# Side-chain swaps in a minibinder against an FHA domain-containing protein

Our target is an FHA domain-containing protein from Acidihalobacter.

Target sequence: MKDKRSIERRRWDRLASFPLIDCEGKLVTHNRRRTVERRVRRELRAKELRLRFQGRDFIMRETSILLGRQSECAIVVADPLVSREHVRIERRGDQYVLADTSRNGTYVQFHGSQQVHHVKQGELVLSSPGMLLMGRVFAGQGYEQNIVYFDMA

Starting minibinder: SEPAIRPDGSLTPEHLRREIAVLEQLIRELRRQLAAAPEGDGERREYLRQLIVFARERADTYREELRRQ

Backbone model:
């Protein structure tokens, strides 16, 4: 159910409520009864980066992941304005850093901020929850479908 | 398929012209929204200015790339 005053809250609710339960069979191989154990383990480790793209959840388990148009990326965005290897997110100590190597750059907006960061051939620390958009500004037709939401739990 | 993308990832001249036109239309719309925004709504006006700057920068980059091809 959509409510205009809660649209932004609904977007972040989707990020915060990443479904750990899926109706597909192979997803049962990851025991969901360990949700409590994951909360305990979170206290013993650096925050875990979680990404959501077009309703799909991605949990960064590697020290580096690639986002872009090519099929080998952890998140694949089929858009001609997105570079094959567009942007990399790297875990550096207890921080996550976004490193752009694209032709068009990456636009980043943190939750609760109106500041838009344009990262092009540069880096940005992902210090709080937010959204990123590869190759397009946060405006125009259809830009929302390419937003990647990110959060650290 | 994507005839708009070369093997090196660059856009063809035809696609560059199309994207430039899209950006020009977007800038016109953003400027209209900025002109309609209340003078006292500084946050909205600043946000719109940021988007206009980024869209112009992108269009300039495409124009330069087009000249090189």
């Amino acid at each position: 159910m959509k409510d205009k005053r809660s649209i932004e809250r609904r977007r972040w609710d989707r990020l915060a409520s990443f479904p750990l339960i899926d109706c597909e069979g192979k997803l049962v191989t990851h025991n969901r009864r360990r949700t409590v154990e994951r909360r305990v383990r979170r206290e013993l480790r650096a925050k875990e980066l979680r990404l959501r793209f077009q309703g799909r959840d991605f949990i960064m388990r590697e020290t580096s992941i690639l986002l872009g148009r090519q099929s080998e990326c952890a998140i694949v965005v089929a858009d001609p304005l997105v570079s094959r290897e567009h942007v990399r997110i790297e875990r550096r100590g207890d921080q996550y850093v976004l490193a752009d190597t694209s032709r068009n750059g990456t636009y980043v907006q943190f939750h609760g901020s109106q500041q838009v960061h344009h990262v092009k051939q540069g880096e940005l620390v992902l210090s709080s929850p937010g959204m990123l958009l590869m190759g397009r500004v946060f405006a125009g037709q259809g830009y929302e479908q390419n937003i990647v939401y990110f959060d650290m739990a | 398929s994507e005839p708009a993308i070369r093997p090196d990832g660059s856009l063809t001249p035809e696609h560059l012209r199309r994207e430039i036109a899209v950006l020009e239309q977007l800038i016109r719309e953003l400027r209209r929204q900025l002109a309609a925004a209340p003078e006292g709504d500084g946050e909205r006006r600043e946000y719109l200015r940021q988007l206009i700057v980024f869209a112009r920068e992108r269009a300039d980059t495409y124009r330069e790339e087009l000249r090189r091809q």

Every structure and every change in binding we discuss is a prediction rather than a measurement.

## Round 1: Gly9Tyr

Our calculations indicate that Gly9Tyr disfavors complex formation. Gly9, in a binder loop, only grazes the target's Arg69 and Arg103. Tyrosine settles against Arg103, but the binder's Ile5 loses touch with the target's Pro80. Perhaps that is a poor trade, or perhaps the loop needs glycine's backbone freedom. The starting design remains the incumbent, our best so far.

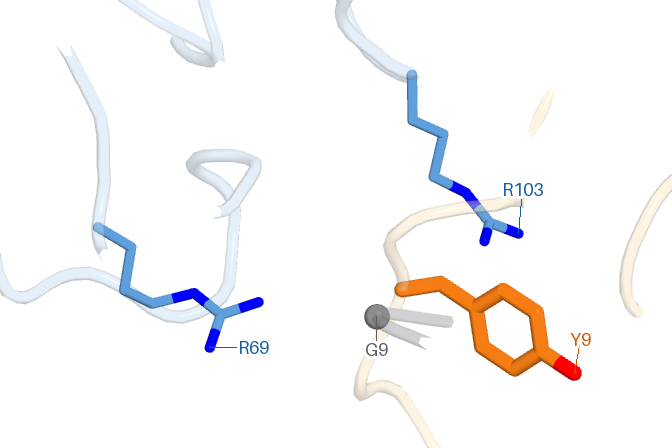
Gly9Tyr beside the target's Arg69 and Arg103, with the old side chain gray, the new one orange and target residues blue. Each close-up shows one of several predicted models, with close polar atoms joined by dashes; some don't hold up in repeat predictions, and the text doesn't count them.

## Round 2: Glu2Asp, Ile5Val, Leu26Gln and Glu43Phe

After these four swaps, predicted binding deteriorates sharply, and the binder cannot be placed reliably. In the incumbent, Glu2 has no lasting target contact, but loop residue Ile5 rests on the target's Arg69 and Pro80, Leu26 in helix 1 meets its Ala139, and Glu43 in helix 2 hydrogen-bonds to its Gln114. With several contacts disturbed at once, we cannot single out a culprit. We keep none of the swaps.

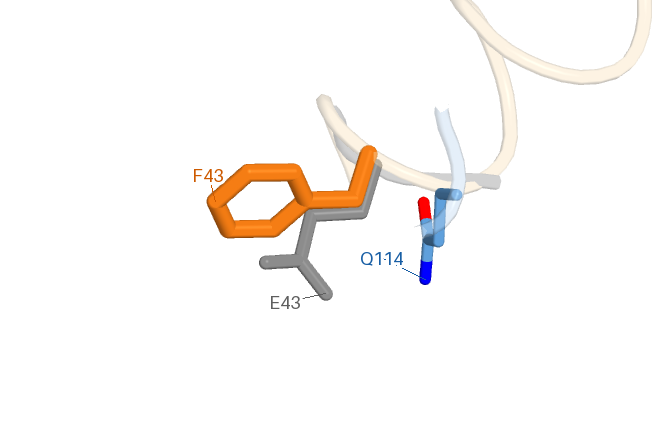
Glu43Phe near the target's Gln114, with the variant laid onto the incumbent's pose.

## Round 3: Leu30Arg, Glu43Trp, Phe54Tyr and Thr61Arg

The computed consequence of this set is a large loss, again with no trustworthy complex. The binder's Leu30 and Thr61 only brush the target's Ala139 and Lys120, respectively. Tryptophan removes the carboxylate that bonds to the target's Gln114, while tyrosine adds a hydroxyl where Phe54 lies against the target's Tyr107, Val116 and His118. Every replacement is larger, so crowding is plausible, though we cannot say where. The incumbent stays.

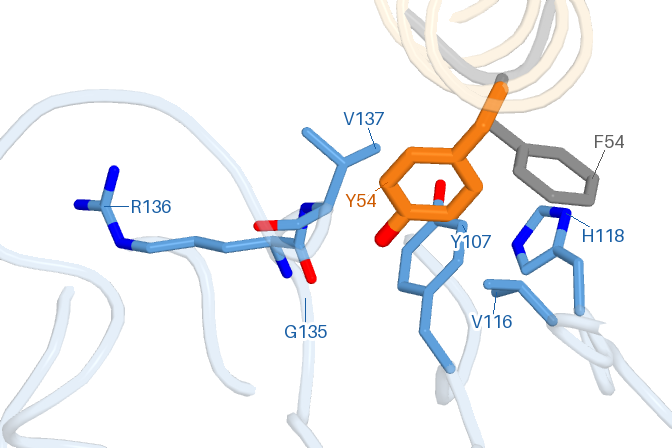
Phe54Tyr overlaid on the incumbent's pose, near the target's Tyr107, Val116 and His118.

## Round 4: Leu51Phe

Engineered into the incumbent, Leu51Phe is predicted to loosen binding greatly. Leu51, on helix 2, nestles against the target's Phe138. You might expect two aromatic rings to pair well, yet no dependable arrangement emerges. Presumably the wider, stiffer ring does not fit the space that leucine fills, so leucine stays.

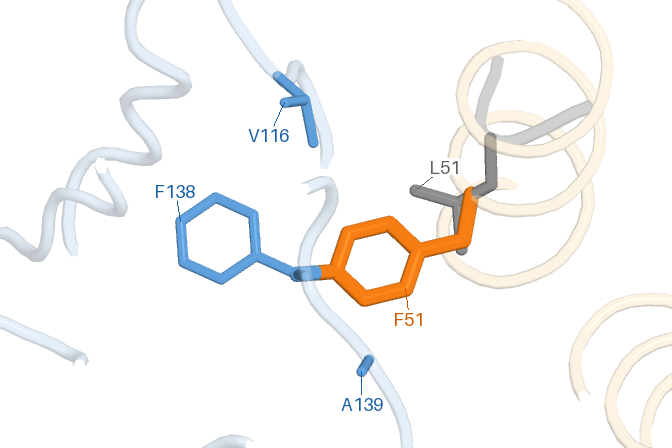
Leu51Phe beside the target's Val116, Phe138 and Ala139.

## Round 5: Phe54Leu

With Phe54Leu, the design likely ranks above the incumbent in predicted binding. On helix 2, leucine keeps phenylalanine's contacts with the target's strand residue Tyr107 and loop residue Val116, but gives up His118. One turn along, the binder's Arg58 gains a hydrogen bond to the side chain of the target's Asn104 and loses one to the Gly135 backbone. The binder's Glu43 also eases away from the target's Gln114.

The smaller hydrophobic side chain may let the helix sit more comfortably. This is our new incumbent.

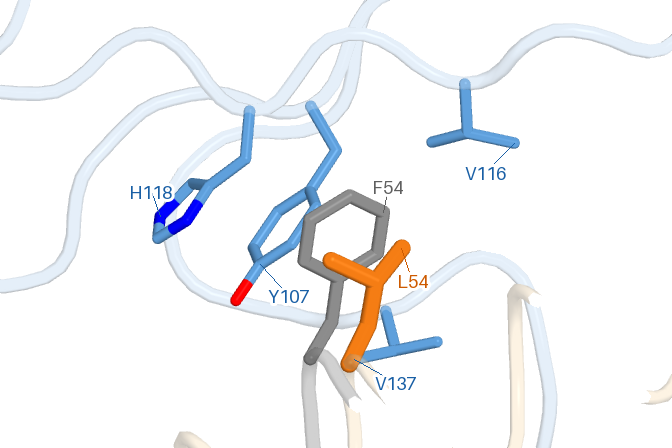
Phe54Leu among the target's Tyr107, Val116, His118 and Val137.

## Round 6: Thr12Ser

Now take Thr12Ser: the binder's predicted hold is neither tighter nor looser. Neither residue at this loop position makes sustained contact with the target, so dropping a methyl group presumably matters little. We retain threonine.

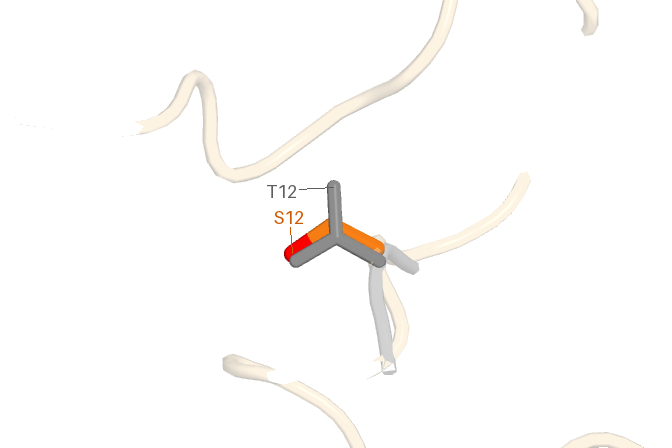
Thr12Ser, with no target residue near enough to draw.

## Round 7: Tyr47Arg

Our calculations indicate that Tyr47Arg strongly disfavors complex formation. Tyr47, on helix 2, does two jobs: it hydrogen-bonds to the target's strand residue Gln109, and it lies against Gln109, Gln114 and Val116. With arginine, the binder's position becomes uncertain. Arginine can donate hydrogen bonds, but a flexible, charged chain is probably a poor substitute for that broad ring. Tyrosine stays.

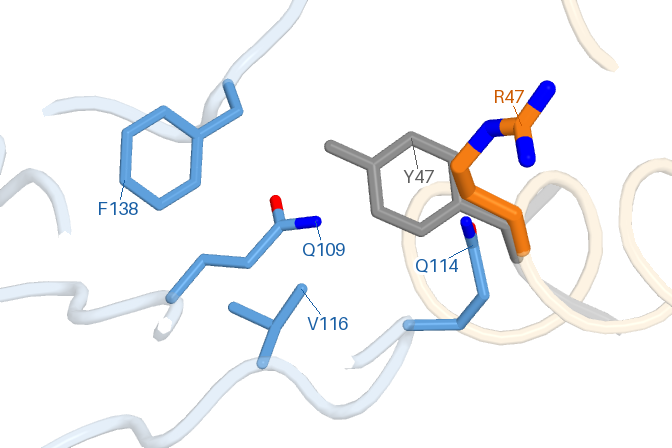
Tyr47Arg overlaid on the incumbent's pose, near the target's Gln109, Gln114, Val116 and Phe138.

## Round 8: Glu65Asn

After Glu65Asn, modelled binding deteriorates. Glu65, near the end of helix 2, makes only glancing contact with the target's Arg103, and the shorter, neutral asparagine has no steady partner at all. Opposite charges attract even without close contact, which may explain the cost. We keep glutamate.

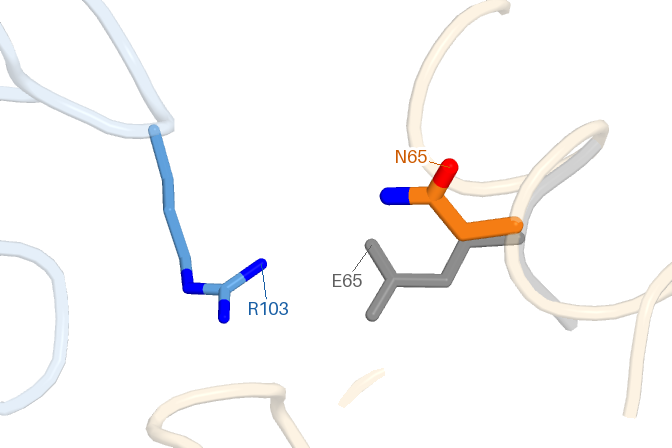
Glu65Asn near the target's Arg103.

## Round 9: Ala55Arg

For Ala55Arg, the predicted consequence is a large loss. Ala55, on helix 2, just reaches the target's Val137, and the arginine variant yields no credible complex. Light contact need not mean spare room: a long, charged side chain here may collide with the target's loop. The incumbent stands.

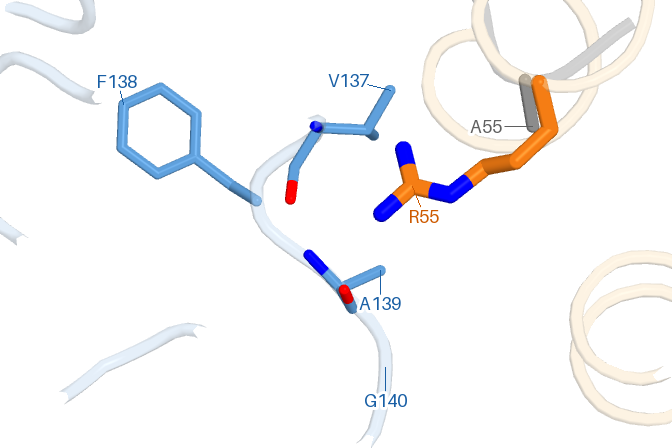
Ala55Arg overlaid on the incumbent's pose, beside the target's loop from Val137 to Gly140.

## Round 10: Thr12Ser, His15Phe, Arg31Glu and Glu43Ala

Engineered into the incumbent together, these swaps are predicted to tighten binding. Look at helix 1, where His15 has no stable partner but Phe15 lies against the target's Pro80 and Leu81, a hydrophobic surface that suits a nonpolar ring. Binder positions 12 and 31 stay clear of the target, and position 43 only skims its Gln114, whether as glutamate or alanine.

Other binder residues adjust. Leu11 moves from the target's Leu81 to Pro80, Tyr62 now meets Leu81, and Glu19 forms a salt bridge with the target's Arg136. Phe15 is a tempting explanation, but it is never tested alone. All four swaps enter the new incumbent.

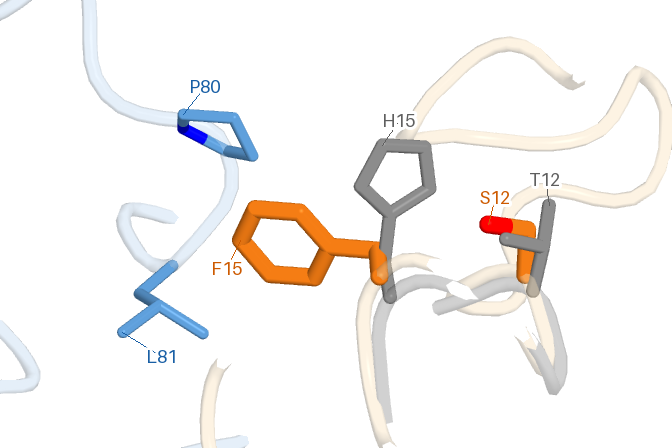
His15Phe and Thr12Ser, shown with the target's Pro80 and Leu81.

## Round 11: Tyr62His

With Tyr62His, the design likely ranks above the incumbent in computed binding. Both rings at this helix 2 position rest on the target's Leu81, and after the swap the binder's Arg58 also reaches the target's Val137. The smaller ring may give that neighboring arginine room to settle. We carry His62 forward.

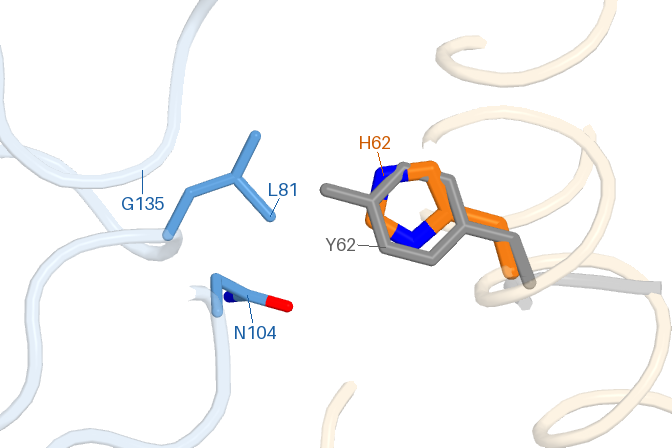
Tyr62His near the target's Leu81, Asn104 and Gly135.

## Round 12: Ala55Gly

Next comes Ala55Gly, and the modelled hold is about the same. The pose does shift, with glycine lightly touching the target's Phe138 as well as Val137. The binder's Leu23, Leu26 and Leu30 gather on Phe138, while Leu26 leaves the target's Ala139 and Gly140, and the binder's Leu54 leaves Tyr107. These gains and losses appear to cancel, and we keep alanine.

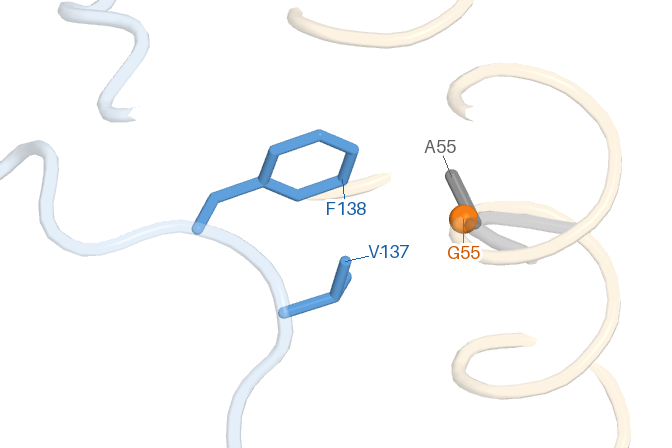
Ala55Gly near the target's Val137 and Phe138, with the old binder laid onto the new pose.

## Round 13: Ala4Leu, Leu54Phe, His62Asn and Glu65Lys

Our calculations indicate that this combination strongly disfavors complex formation, leaving no reliable pose. In the incumbent, loop residue Ala4 touches the target's Pro80, Leu54 meets its Tyr107 and Val116, His62 meets its Leu81, and Glu65 now has a salt bridge to its Arg103.

Lysine would turn that attraction into repulsion, and phenylalanine reverses the swap from round 5. Both are suspects, but so are the added bulk at position 4 and the lost ring at position 62. We adopt none of them.

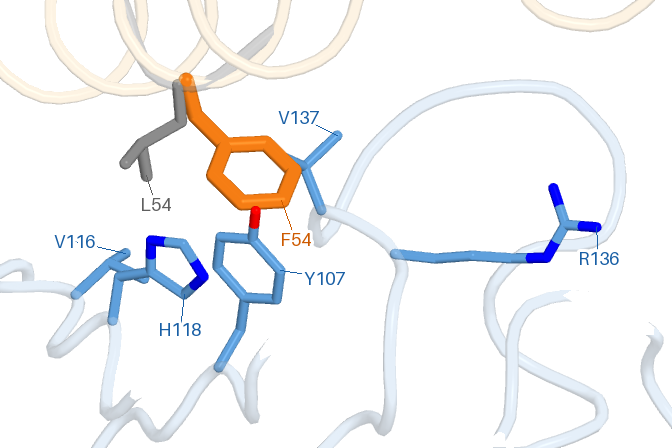
Leu54Phe overlaid on the incumbent's pose, near the target's Tyr107, Val116 and His118.

## Round 14: Glu19Ala

After Glu19Ala, predicted binding deteriorates severely, and the binder has no well-defined placement. Glu19, on helix 1, leans on the target's Leu81 and pairs its charge with the target's Arg136. Alanine offers neither the reach nor the charge, and either loss could matter. Glutamate remains.

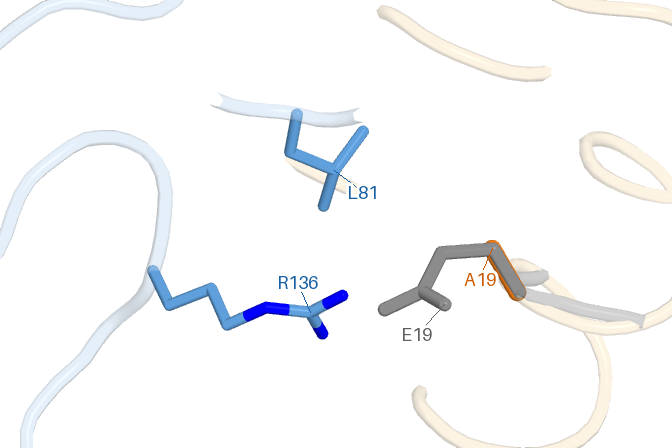
Glu19Ala beside the target's Leu81 and Arg136.

## Round 15: Arg58Lys

The computed consequence of Arg58Lys is a loss. From helix 2, Arg58 hydrogen-bonds to the target's Tyr107 and to both the backbone and side chain of Asn104, while lying against those residues and Val137. Lysine manages only a hydrogen bond to the target's Gly135 backbone. Since the charge is unchanged, we infer that arginine's flat guanidinium group, with its spread of donors, is what suits this site. Arginine stays.

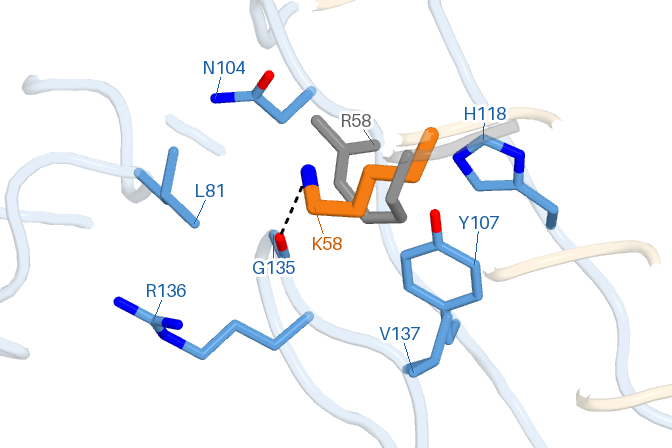
Arg58Lys among target residues including Asn104, Tyr107, Gly135 and Val137.

## Round 16: Gln50Phe

Engineered into the incumbent, Gln50Phe is predicted to loosen binding markedly. Gln50, on helix 2, hydrogen-bonds to the backbone of the target's Gln114 and Val116 and rests against Gln115 and Val116. Phenylalanine keeps only the Gln115 contact. Its ring cannot replace those hydrogen bonds, which probably explains the loss. We keep glutamine.

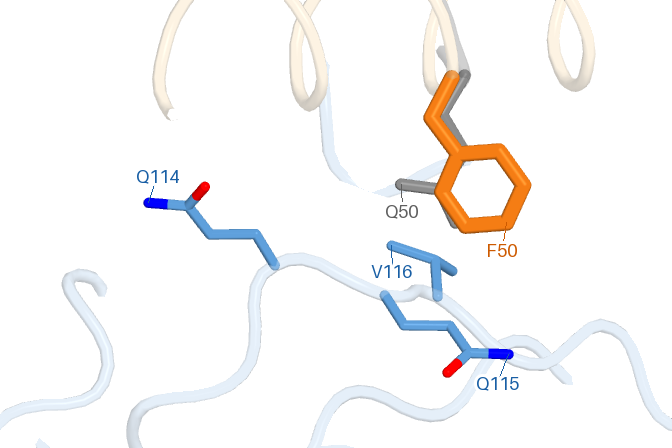
Gln50Phe beside the target's Gln114, Gln115 and Val116.

## What this target wants from a binder

Our best design is the incumbent from round 11, carrying Thr12Ser, His15Phe, Arg31Glu, Glu43Ala, Phe54Leu and Tyr62His. It is predicted to bind far better than the starting design, and its interface is modelled with confidence.

Final minibinder: SEPAIRPDGSLSPEFLRREIAVLEQLIRELERQLAAAPEGDGARREYLRQLIVLARERADTHREELRRQ

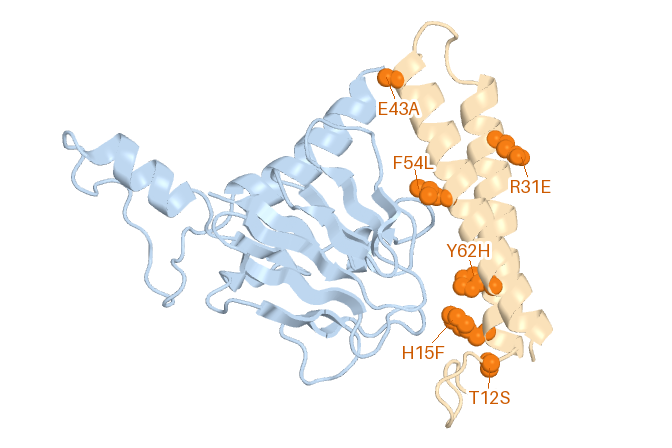
The whole final complex, with the target pale blue, the binder pale orange and side chains that differ from the start as orange spheres.

Along the binder's helix 2, the predictions favor precise hydrogen bonding: Tyr47 to the target's Gln109, Gln50 to the backbone of its Gln114 and Val116, and Arg58 to its Asn104 and Tyr107. Between these, they favor modest size, with leucine over phenylalanine at positions 51 and 54, and alanine or glycine at 55. Farther along, histidine is preferred to tyrosine at 62.

The target's Pro80 and Leu81 offer a hydrophobic patch, covered by the binder's Ala4, Ile5, Leu11, Phe15 and His62, while the binder's Leu26 rests on the target's Ala139 and Gly140. Apart from His62, none of these is tested singly. The predictions also favor glutamates at binder positions 19 and 65, opposite the target's Arg136 and Arg103.

Finally, the predictions advise against removing those negative charges, putting tyrosine in place of the binder's Gly9, adding bulk at positions 51, 54 or 55, and replacing its hydrogen-bonding side chains at 47, 50 and 58, even with something as similar as lysine for arginine.